# Mutating a minibinder against a hemerythrin-like protein

The target is a hemerythrin-like domain-containing protein from a Nitrospirota bacterium.

Target sequence: MRTIEWDDKFILKIEKLDDQHKEMFDLLRRLGETMGEKEGQSAIYDDLIDLAQTHFESEEEMMEQFGYSDYQLHTDEHNFLLEVASNFKEKLELKGQPMREGDMAFLLDWLEIHILGADKKLGEFLTGRGVK

Starting binder: MRRRLRRRIERVARRAREAVKDNELFGRIGFESVDEVFSDFSRRTKRRQLRFARRRIERGPPDDETTQVYRFMYDLIEEELKE

Folding the sequences together gives this model.
């Protein structure tokens, strides 16, 4: 599994979104440190998914407020991830199955792709409208 | 291991390498993790995932790097669903 590290390449220059992204990387790193231990993993995972939901809501509010034309396209990516997240929650909490290294690698892969793609485009749009 | 599924994965991987030789975004997807993740999902969940991926593909520019990522995820999940 790749090292889970924040990097300047992820900066959008939107303070709220950048802070949320940094926290998501931190929670994902902590989740990776729970490898092989179901206990404690559930609490970290719940924190990560709660932050992701809050973060998606923040982006969707900004997209709506400023009339971002790619709103639906961006939200399709959020909904794809949330369905995966719901399945991971079911495995962990209802079936008692710990998250595997591959599950965490998928979350990292998705997060980086989403930030470098959809979020970067949103960030350029927002900064062009004076959002900080 | 099923020969048909193996040949499908190999074809998807070969196409991915040709499409992404200059696509840094695509190189971050773990083909191993996509297959591993979705192999445990129910058929109902896989079908919901395919619908979300299809919406993203259809709304996105066809040559966009991220659209290509969702196309490959779609192809892999669809192959898993055939079993």
């Amino acid at each position: 599994m790749r090292t889970i590290e924040w990097d300047d390449k992820f900066i959008l220059k939107i303070e709220k979104l950048d802070d949320q992204h940094k926290e998501m990387f931190d929670l994902l790193r902590r989740l990776g440190e729970t490898m092989g231990e179901k206990e404690g993993q559930s609490a970290i995972y719940d924190d990560l998914i709660d932050l992701a939901q809050t973060h998606f809501e923040s982006e969707e509010e900004m997209m709506e407020q400023f009339g971002y034309s790619d709103y639906q396209l961006h939200t399709d990516e959020h909904n794809f991830l949330l369905e995966v997240a719901s399945n991971f929650k079911e495995k962990l909490e209802l079936k008692g199955q710990p998250m595997r290294e591959g599950d965490m690698a998928f979350l990292l892969d998705w997060l980086e792709i989403h930030i470098l793609g959809a979020d970067k485009k949103l960030g350029e749009f927002l900064t062009g409208r004076g959002v900080k | 291991m099923r020969r048909r599924l193996r040949r499908r994965i190999e074809r998807v991987a070969r196409r991915a390498r040709e499409a992404v030789k200059d696509n840094e975004l695509f190189g971050r997807i773990g083909f191993e993790s996509v297959d591993e993740v979705f192999s445990d999902f129910s058929r109902r969940t896989k079908r919901r995932q395919l619908r979300f991926a299809r919406r993203r593909i259809e709304r996105g520019p066809p040559d966009d790097e991220t659209t290509q990522v969702y196309r490959f995820m779609y192809d892999l999940i669809e192959e898993e669903l055939k079993e």

Nothing here is measured in a lab: every structure and every mutation's effect is a computational prediction.

## R55Q/R56M

The first candidate changes two arginines on the binder's helix 3. R55 only grazes target D76, while R56 lies against target L73, D76 and E77 and forms a salt bridge with E77.

Predicted binding is much weaker, so the starting design remains the parent, the design on which the next mutations are made. Q55 finds no steady partner, and M56 keeps only target L73. Removing two positive charges beside an acidic patch may be the cost, though neither mutation is isolated.

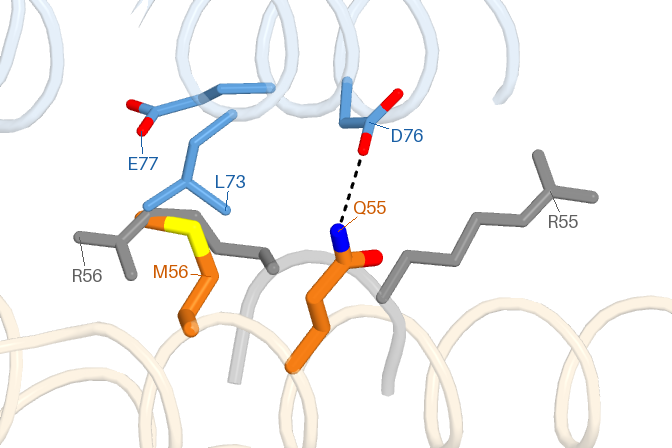
R55Q/R56M beside target L73, D76 and E77, with old side chains gray, new ones orange and target residues blue. Dashes in these pictures mark polar contacts in a single prediction; the description keeps to bonds found in a majority of the models.

## R28Q/F41L/P61L

All three positions lie in binder loops. R28 pairs with target E112 near the positive R2 and K9, F41 rests on target V84, N87 and F88, and P61 brushes target L73.

The modelled interaction gets far weaker, and the candidate is dropped. The binder can no longer be placed with confidence, so contacts cannot explain the result.

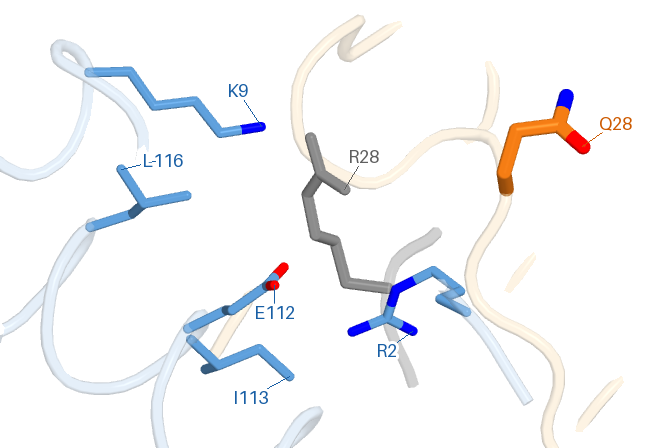
R28Q laid onto the parent's pose, near target R2, K9 and E112.

## R48A/F52L

On helix 3, R48 forms a salt bridge with target E83, and F52 covers target N79, F80 and E83.

Shortening both is predicted to destabilize the complex severely, and the parent stays. No reliable pose emerges. Trimming two neighbors may leave this stretch with too little support, but the blame cannot be divided.

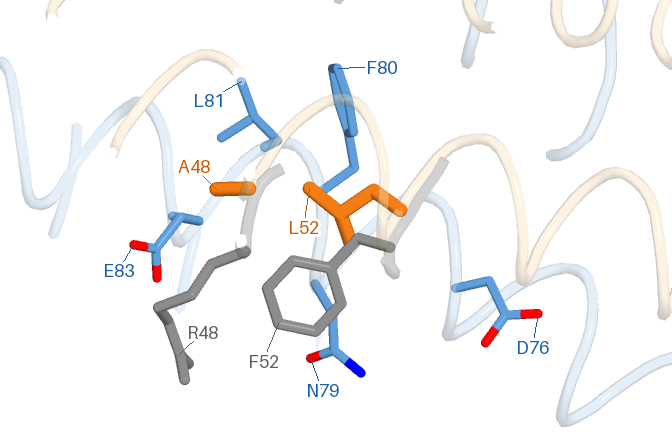
R48A/F52L overlaid on the parent's pose, by target N79, F80 and E83.

## R48M/R55K

Here methionine replaces R48, the partner of target E83, and lysine replaces R55 at the fringe of target D76.

The pair is predicted to diminish binding sharply and is not kept. The binder adopts a different pose, with M48 on target L73, D76, E77 and F80, and K55 pairing with target E77 and touching I113. These contacts belong to a rearranged interface, so they are not simple gains.

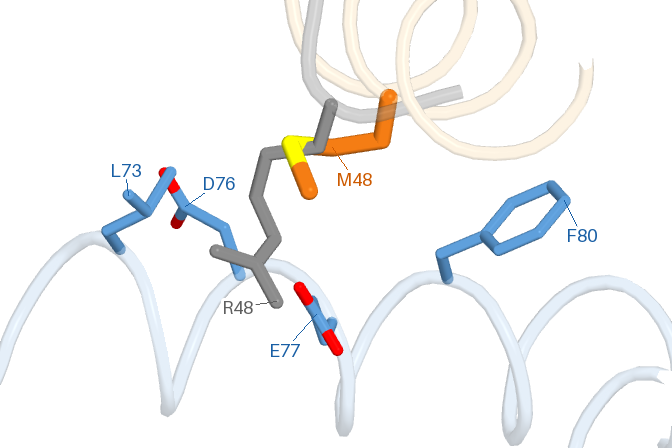
R48M near target L73, D76, E77 and F80, with the parent laid onto the new pose.

## S33F/T45H/T66N

S33 on helix 2 touches target G102, and T45 on helix 3 touches target N87. T66 on helix 4 skims target E77, I113 and G117.

Predicted binding is weaker, leaving the parent in place. Yet F33 adds target A105, and H45 hydrogen-bonds to target E83 and E90, while N66 remains peripheral. The contacts do not account for the loss.

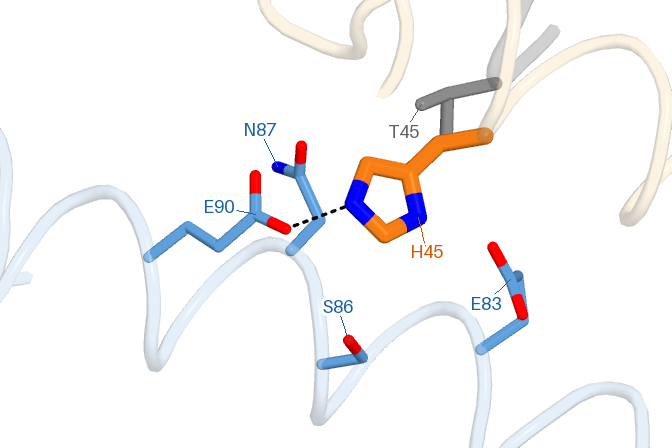
T45H with target E83, S86, N87 and E90.

## I29L/R56S/I77E

Loop residue I29 leans on target I113, R56 pairs with target E77, and I77 on helix 4 meets target F80.

The candidate is predicted to destabilize the complex greatly and is discarded. Its pose is uncertain. Putting glutamate's charge beside the nonpolar target F80 is one plausible penalty, though the other mutations may contribute.

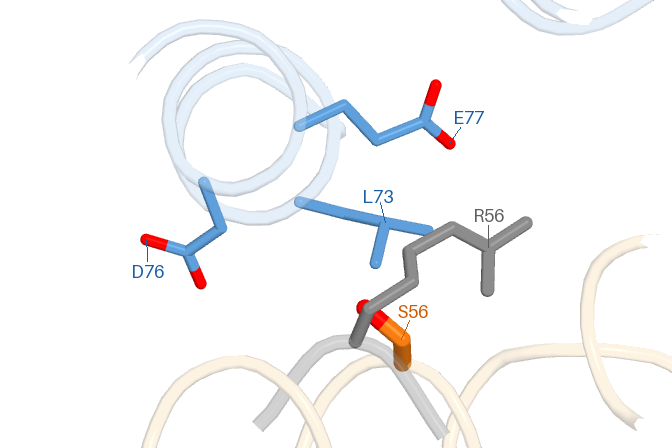
R56S beside target L73, D76 and E77.

## I29M/F52L

Both swaps preserve hydrophobic character, at I29 against target I113 and at F52 against target N79, F80 and E83.

Predicted binding is far weaker, and the parent holds. The pose shifts: M29 touches target D109 and I113, and L52 sits on target D76, E77 and F80. Binder V34 and F38 lose target F106 and V84, respectively, suggesting that the move disrupts helix 2's packing.

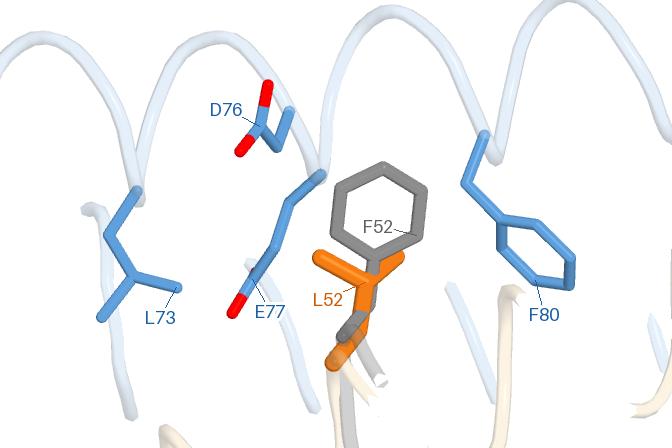
F52L near target D76, E77 and F80, with the parent superimposed on the new pose.

## V37K/Q49D

V37 on helix 2 nestles against target F88 and F106. Q49 on helix 3 touches target F80 and E83 and hydrogen-bonds to the F80 backbone.

The modelled interaction gets much weaker, so neither mutation survives. In a shifted pose, K37 leaves the aromatic rings to pair with target D109, and D49 touches only target F80. This largely nonpolar surface probably offers too little compensation for stripping water from charged groups.

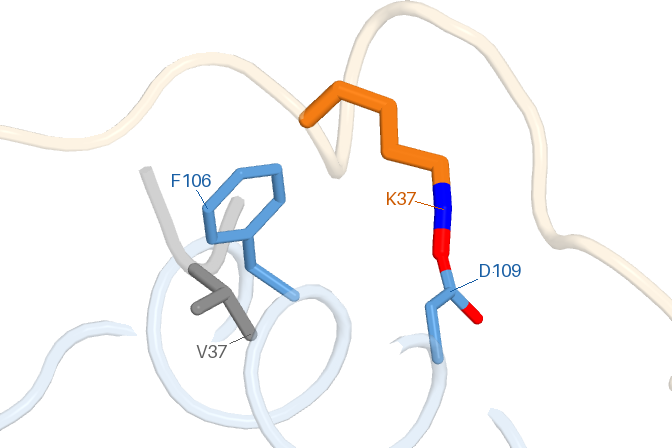
V37K with target F106 and D109, the parent laid onto the new pose.

## L25D/Q49L

L25 sits in a loop against target L116, while Q49 holds its polar amide beside target F80 and E83.

Predicted binding is stronger, and this candidate becomes the parent. D25 keeps target L116 and adds a salt bridge to target K9. L49 gives up the backbone hydrogen bond but lies across target F80, E83 and V84. Either could drive the gain, since one complements a nearby charge and the other matches a hydrophobic surface. Binder F26 also gains target I113, and R55 engages target D76.

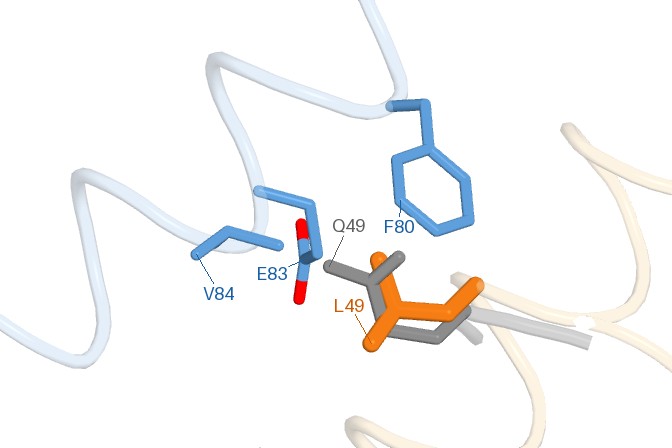
Q49L against target F80, E83 and V84.

## D25W/F38W/M73F

This candidate enlarges three side chains. D25 pairs with target K9, while F38 on helix 2 and M73 on helix 4 both contact target F80 and F106.

The trio is predicted to diminish binding and is set aside. W25 touches target I113 but cannot form the salt bridge, W38 has no stable contact, and F73 retains both partners. The losses at 25 and 38 seem the likelier causes.

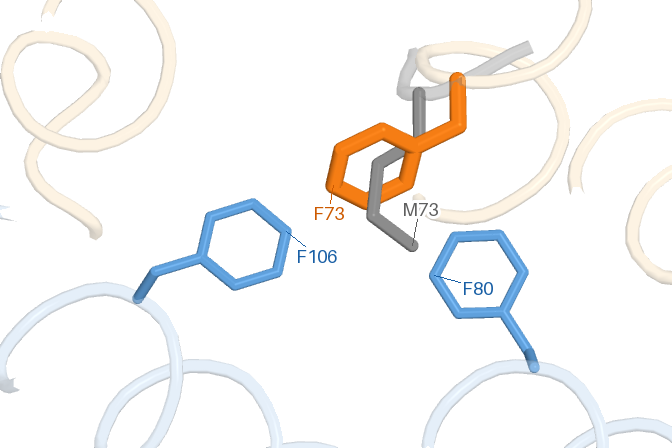
M73F beside target F80 and F106.

## F26M/R55L

In this parent, loop residue F26 rests on target I113. R55 makes a hydrogen bond to target Q72 and a salt bridge to D76.

The modelled interaction gets far weaker, and the parent is retained. The binder docks differently, with M26 disengaged and L55 on target I113. The old residues may help hold two separate edges of the interface in register.

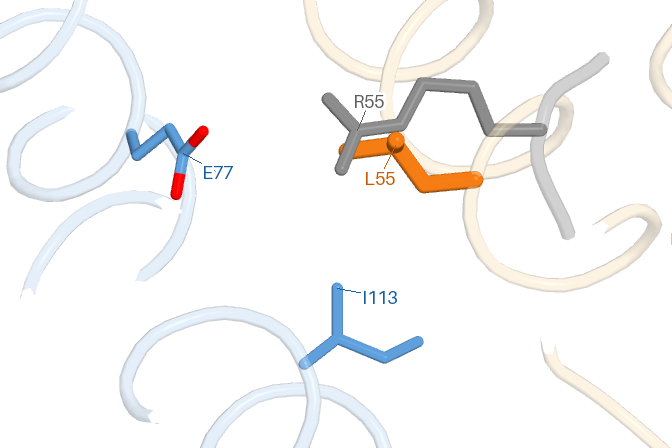
R55L near target E77 and I113, with the parent overlaid on the new pose.

## F38Y/A53L

F38 contacts target F80 and F106, and the small A53 on helix 3 also touches F80.

Together the mutations are predicted to destabilize the complex badly, and they are dropped. There is no dependable pose to inspect, but an added hydroxyl and a longer side chain could crowd target F80.

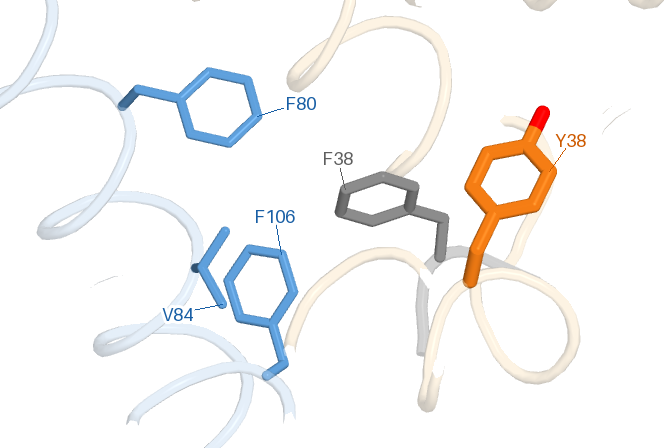
F38Y laid onto the parent's pose, by target F80, V84 and F106.

## R28D/F38Y/R59N

F38, beside target F80 and F106, now changes along with two arginines. R28 lies near the like charges of target R2 and K9, and R59 on helix 3 touches target Q72 and L73 and pairs with D76.

Predicted binding is weaker, so the parent stands. D28 and N59 hardly reach the target, Y38 keeps only target F106, and binder D25 loses its salt bridge. Any relief from charge repulsion appears to be outweighed.

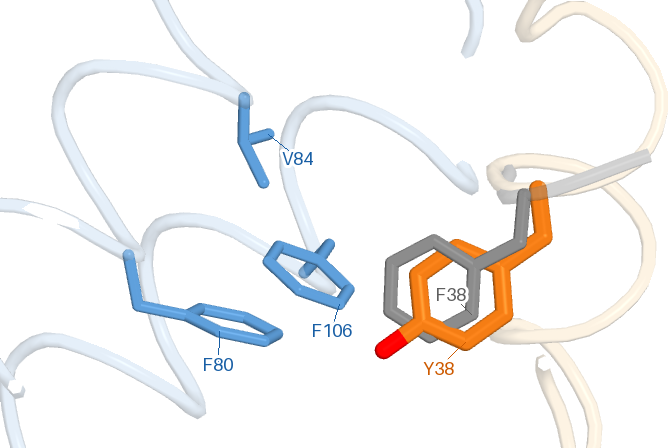
F38Y with target F80, V84 and F106.

## R48V/F52G/T66N

R48 pairs with target E83, F52 covers target N79 and F80, and T66 sits loosely near target E77, I113 and G117.

Predicted binding is essentially unchanged, and the parent stays. V48 still touches target E83, G52 scarcely reaches F80, and N66 hydrogen-bonds to target E77 and the I113 backbone. Those bonds may offset the losses, although N66 did not form them in the earlier candidate. In this setting, neither the salt bridge at 48 nor the ring at 52 looks essential.

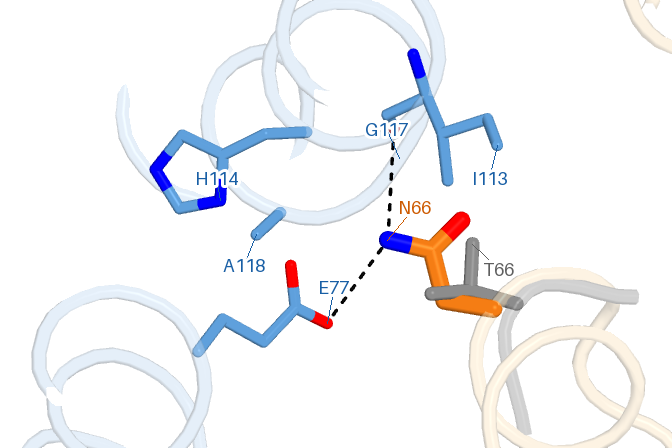
T66N among target E77, I113, H114, G117 and A118.

## T45Y/F52I/R56V

Along helix 3, T45 touches target E83 and hydrogen-bonds to N87, F52 meets target N79 and F80, and R56 pairs with target E77.

The modelled interaction stays about level, and the candidate is not adopted. Y45 reaches target S86 and E90 with hydrogen bonds, I52 contacts target D76, N79 and F80, and V56 lies on target L73, D76 and E77. Preserved packing and tyrosine's reach may compensate for the missing salt bridge.

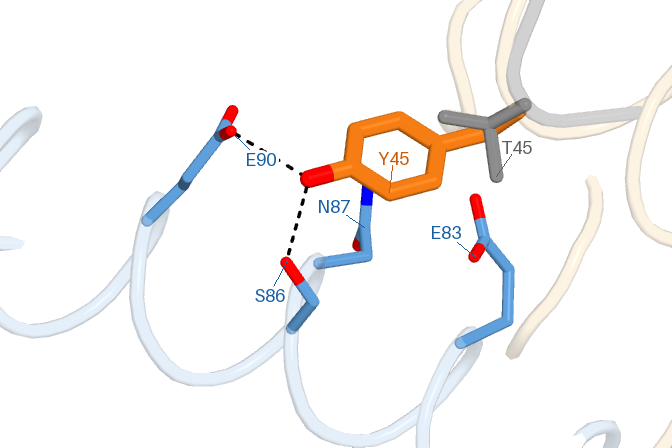
T45Y beside target E83, S86, N87 and E90.

## E36Q/L49Y

E36 on helix 2 hydrogen-bonds through its backbone to target R100, and L49 sits on target F80, E83 and V84.

The pair is predicted to diminish binding greatly and is rejected. The pose shifts, putting Q36 against target R100 and G102, and Y49 against target F80 and W110. Binder D25 also loses its salt bridge. Tyrosine may be too bulky for leucine's place, though E36Q could share the blame.

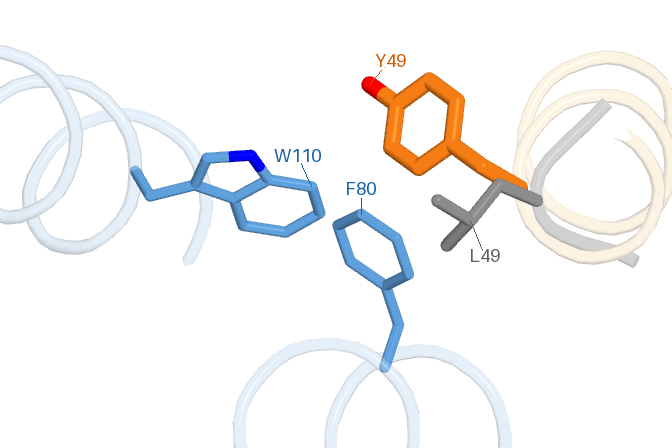
L49Y near target F80 and W110, with the parent laid onto the new pose.

## V20L/G30D/F52Y

V20 on helix 1 makes no lasting target contact, loop residue G30 grazes target R2, and F52 lies over target N79 and F80.

The combination is predicted to boost binding and becomes the new parent. Y52 keeps the same partners, while L20 and D30 have no steady ones. Elsewhere, binder F26 gains target L116 and I77 regains target F80. The binder may settle a little differently, but the contacts do not reveal which mutation is responsible.

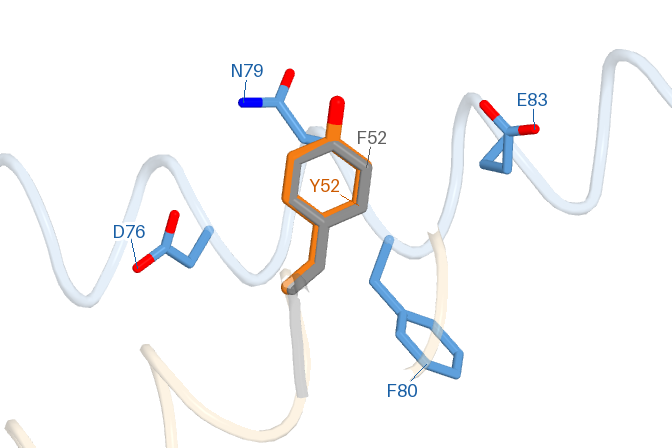
F52Y with target D76, N79, F80 and E83.

## I29L/T45A

I29 rests on target I113, while T45 touches target E83 and hydrogen-bonds to N87.

The modelled interaction gets weaker, and the parent is kept. L29 contacts target D109 and I113, but A45 nearly loses touch with the target, and binder F26 lets go of target L116. The missing hydrogen bond and altered loop packing are both plausible causes.

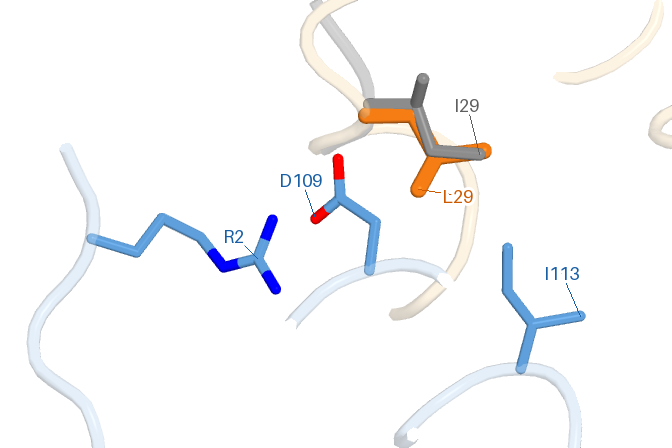
I29L near target R2, D109 and I113.

## The final design: V20L/L25D/G30D/Q49L/F52Y

The best design combines L25D/Q49L with V20L/G30D/F52Y. Its predicted binding is much stronger than the starting binder's, and its interface is confidently modelled.

Final sequence: MRRRLRRRIERVARRAREALKDNEDFGRIDFESVDEVFSDFSRRTKRRLLRYARRRIERGPPDDETTQVYRFMYDLIEEELKE

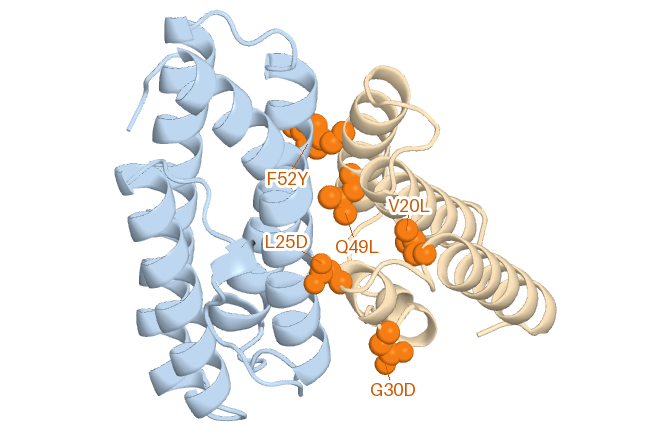
The final complex, with the target pale blue, the binder pale orange and the mutated side chains as orange spheres.

## What this target wants from a binder

The predictions favor a closely fitted hydrophobic center over target F80, V84, F88 and F106. Binder V34, V37, F38, F41, L49, A53, Y70, M73 and I77 supply it. Leucine is the favored choice at 49, phenylalanine at 38 and a small side chain at 53. Tyrosine at 52 belongs to the best design, although smaller residues there break even in some combinations.

Around that center, they favor complementary polar groups: binder D25 with target K9, D64 with target K121, and a hydrogen-bonding residue at 45. Helix 3's arginines face target D76, E77 and E83. Binder R48 and R56 each appear replaceable when other contacts are gained, whereas every candidate changing R55 fares poorly. In the binder's loop, hydrophobic F26 and I29 cover the patch formed by target I113 and L116.

The predictions disfavor adding charge or bulk to the center, and every candidate that moves the pose has much weaker predicted binding. Because the mutations always come in groups, these preferences remain inferences from combinations.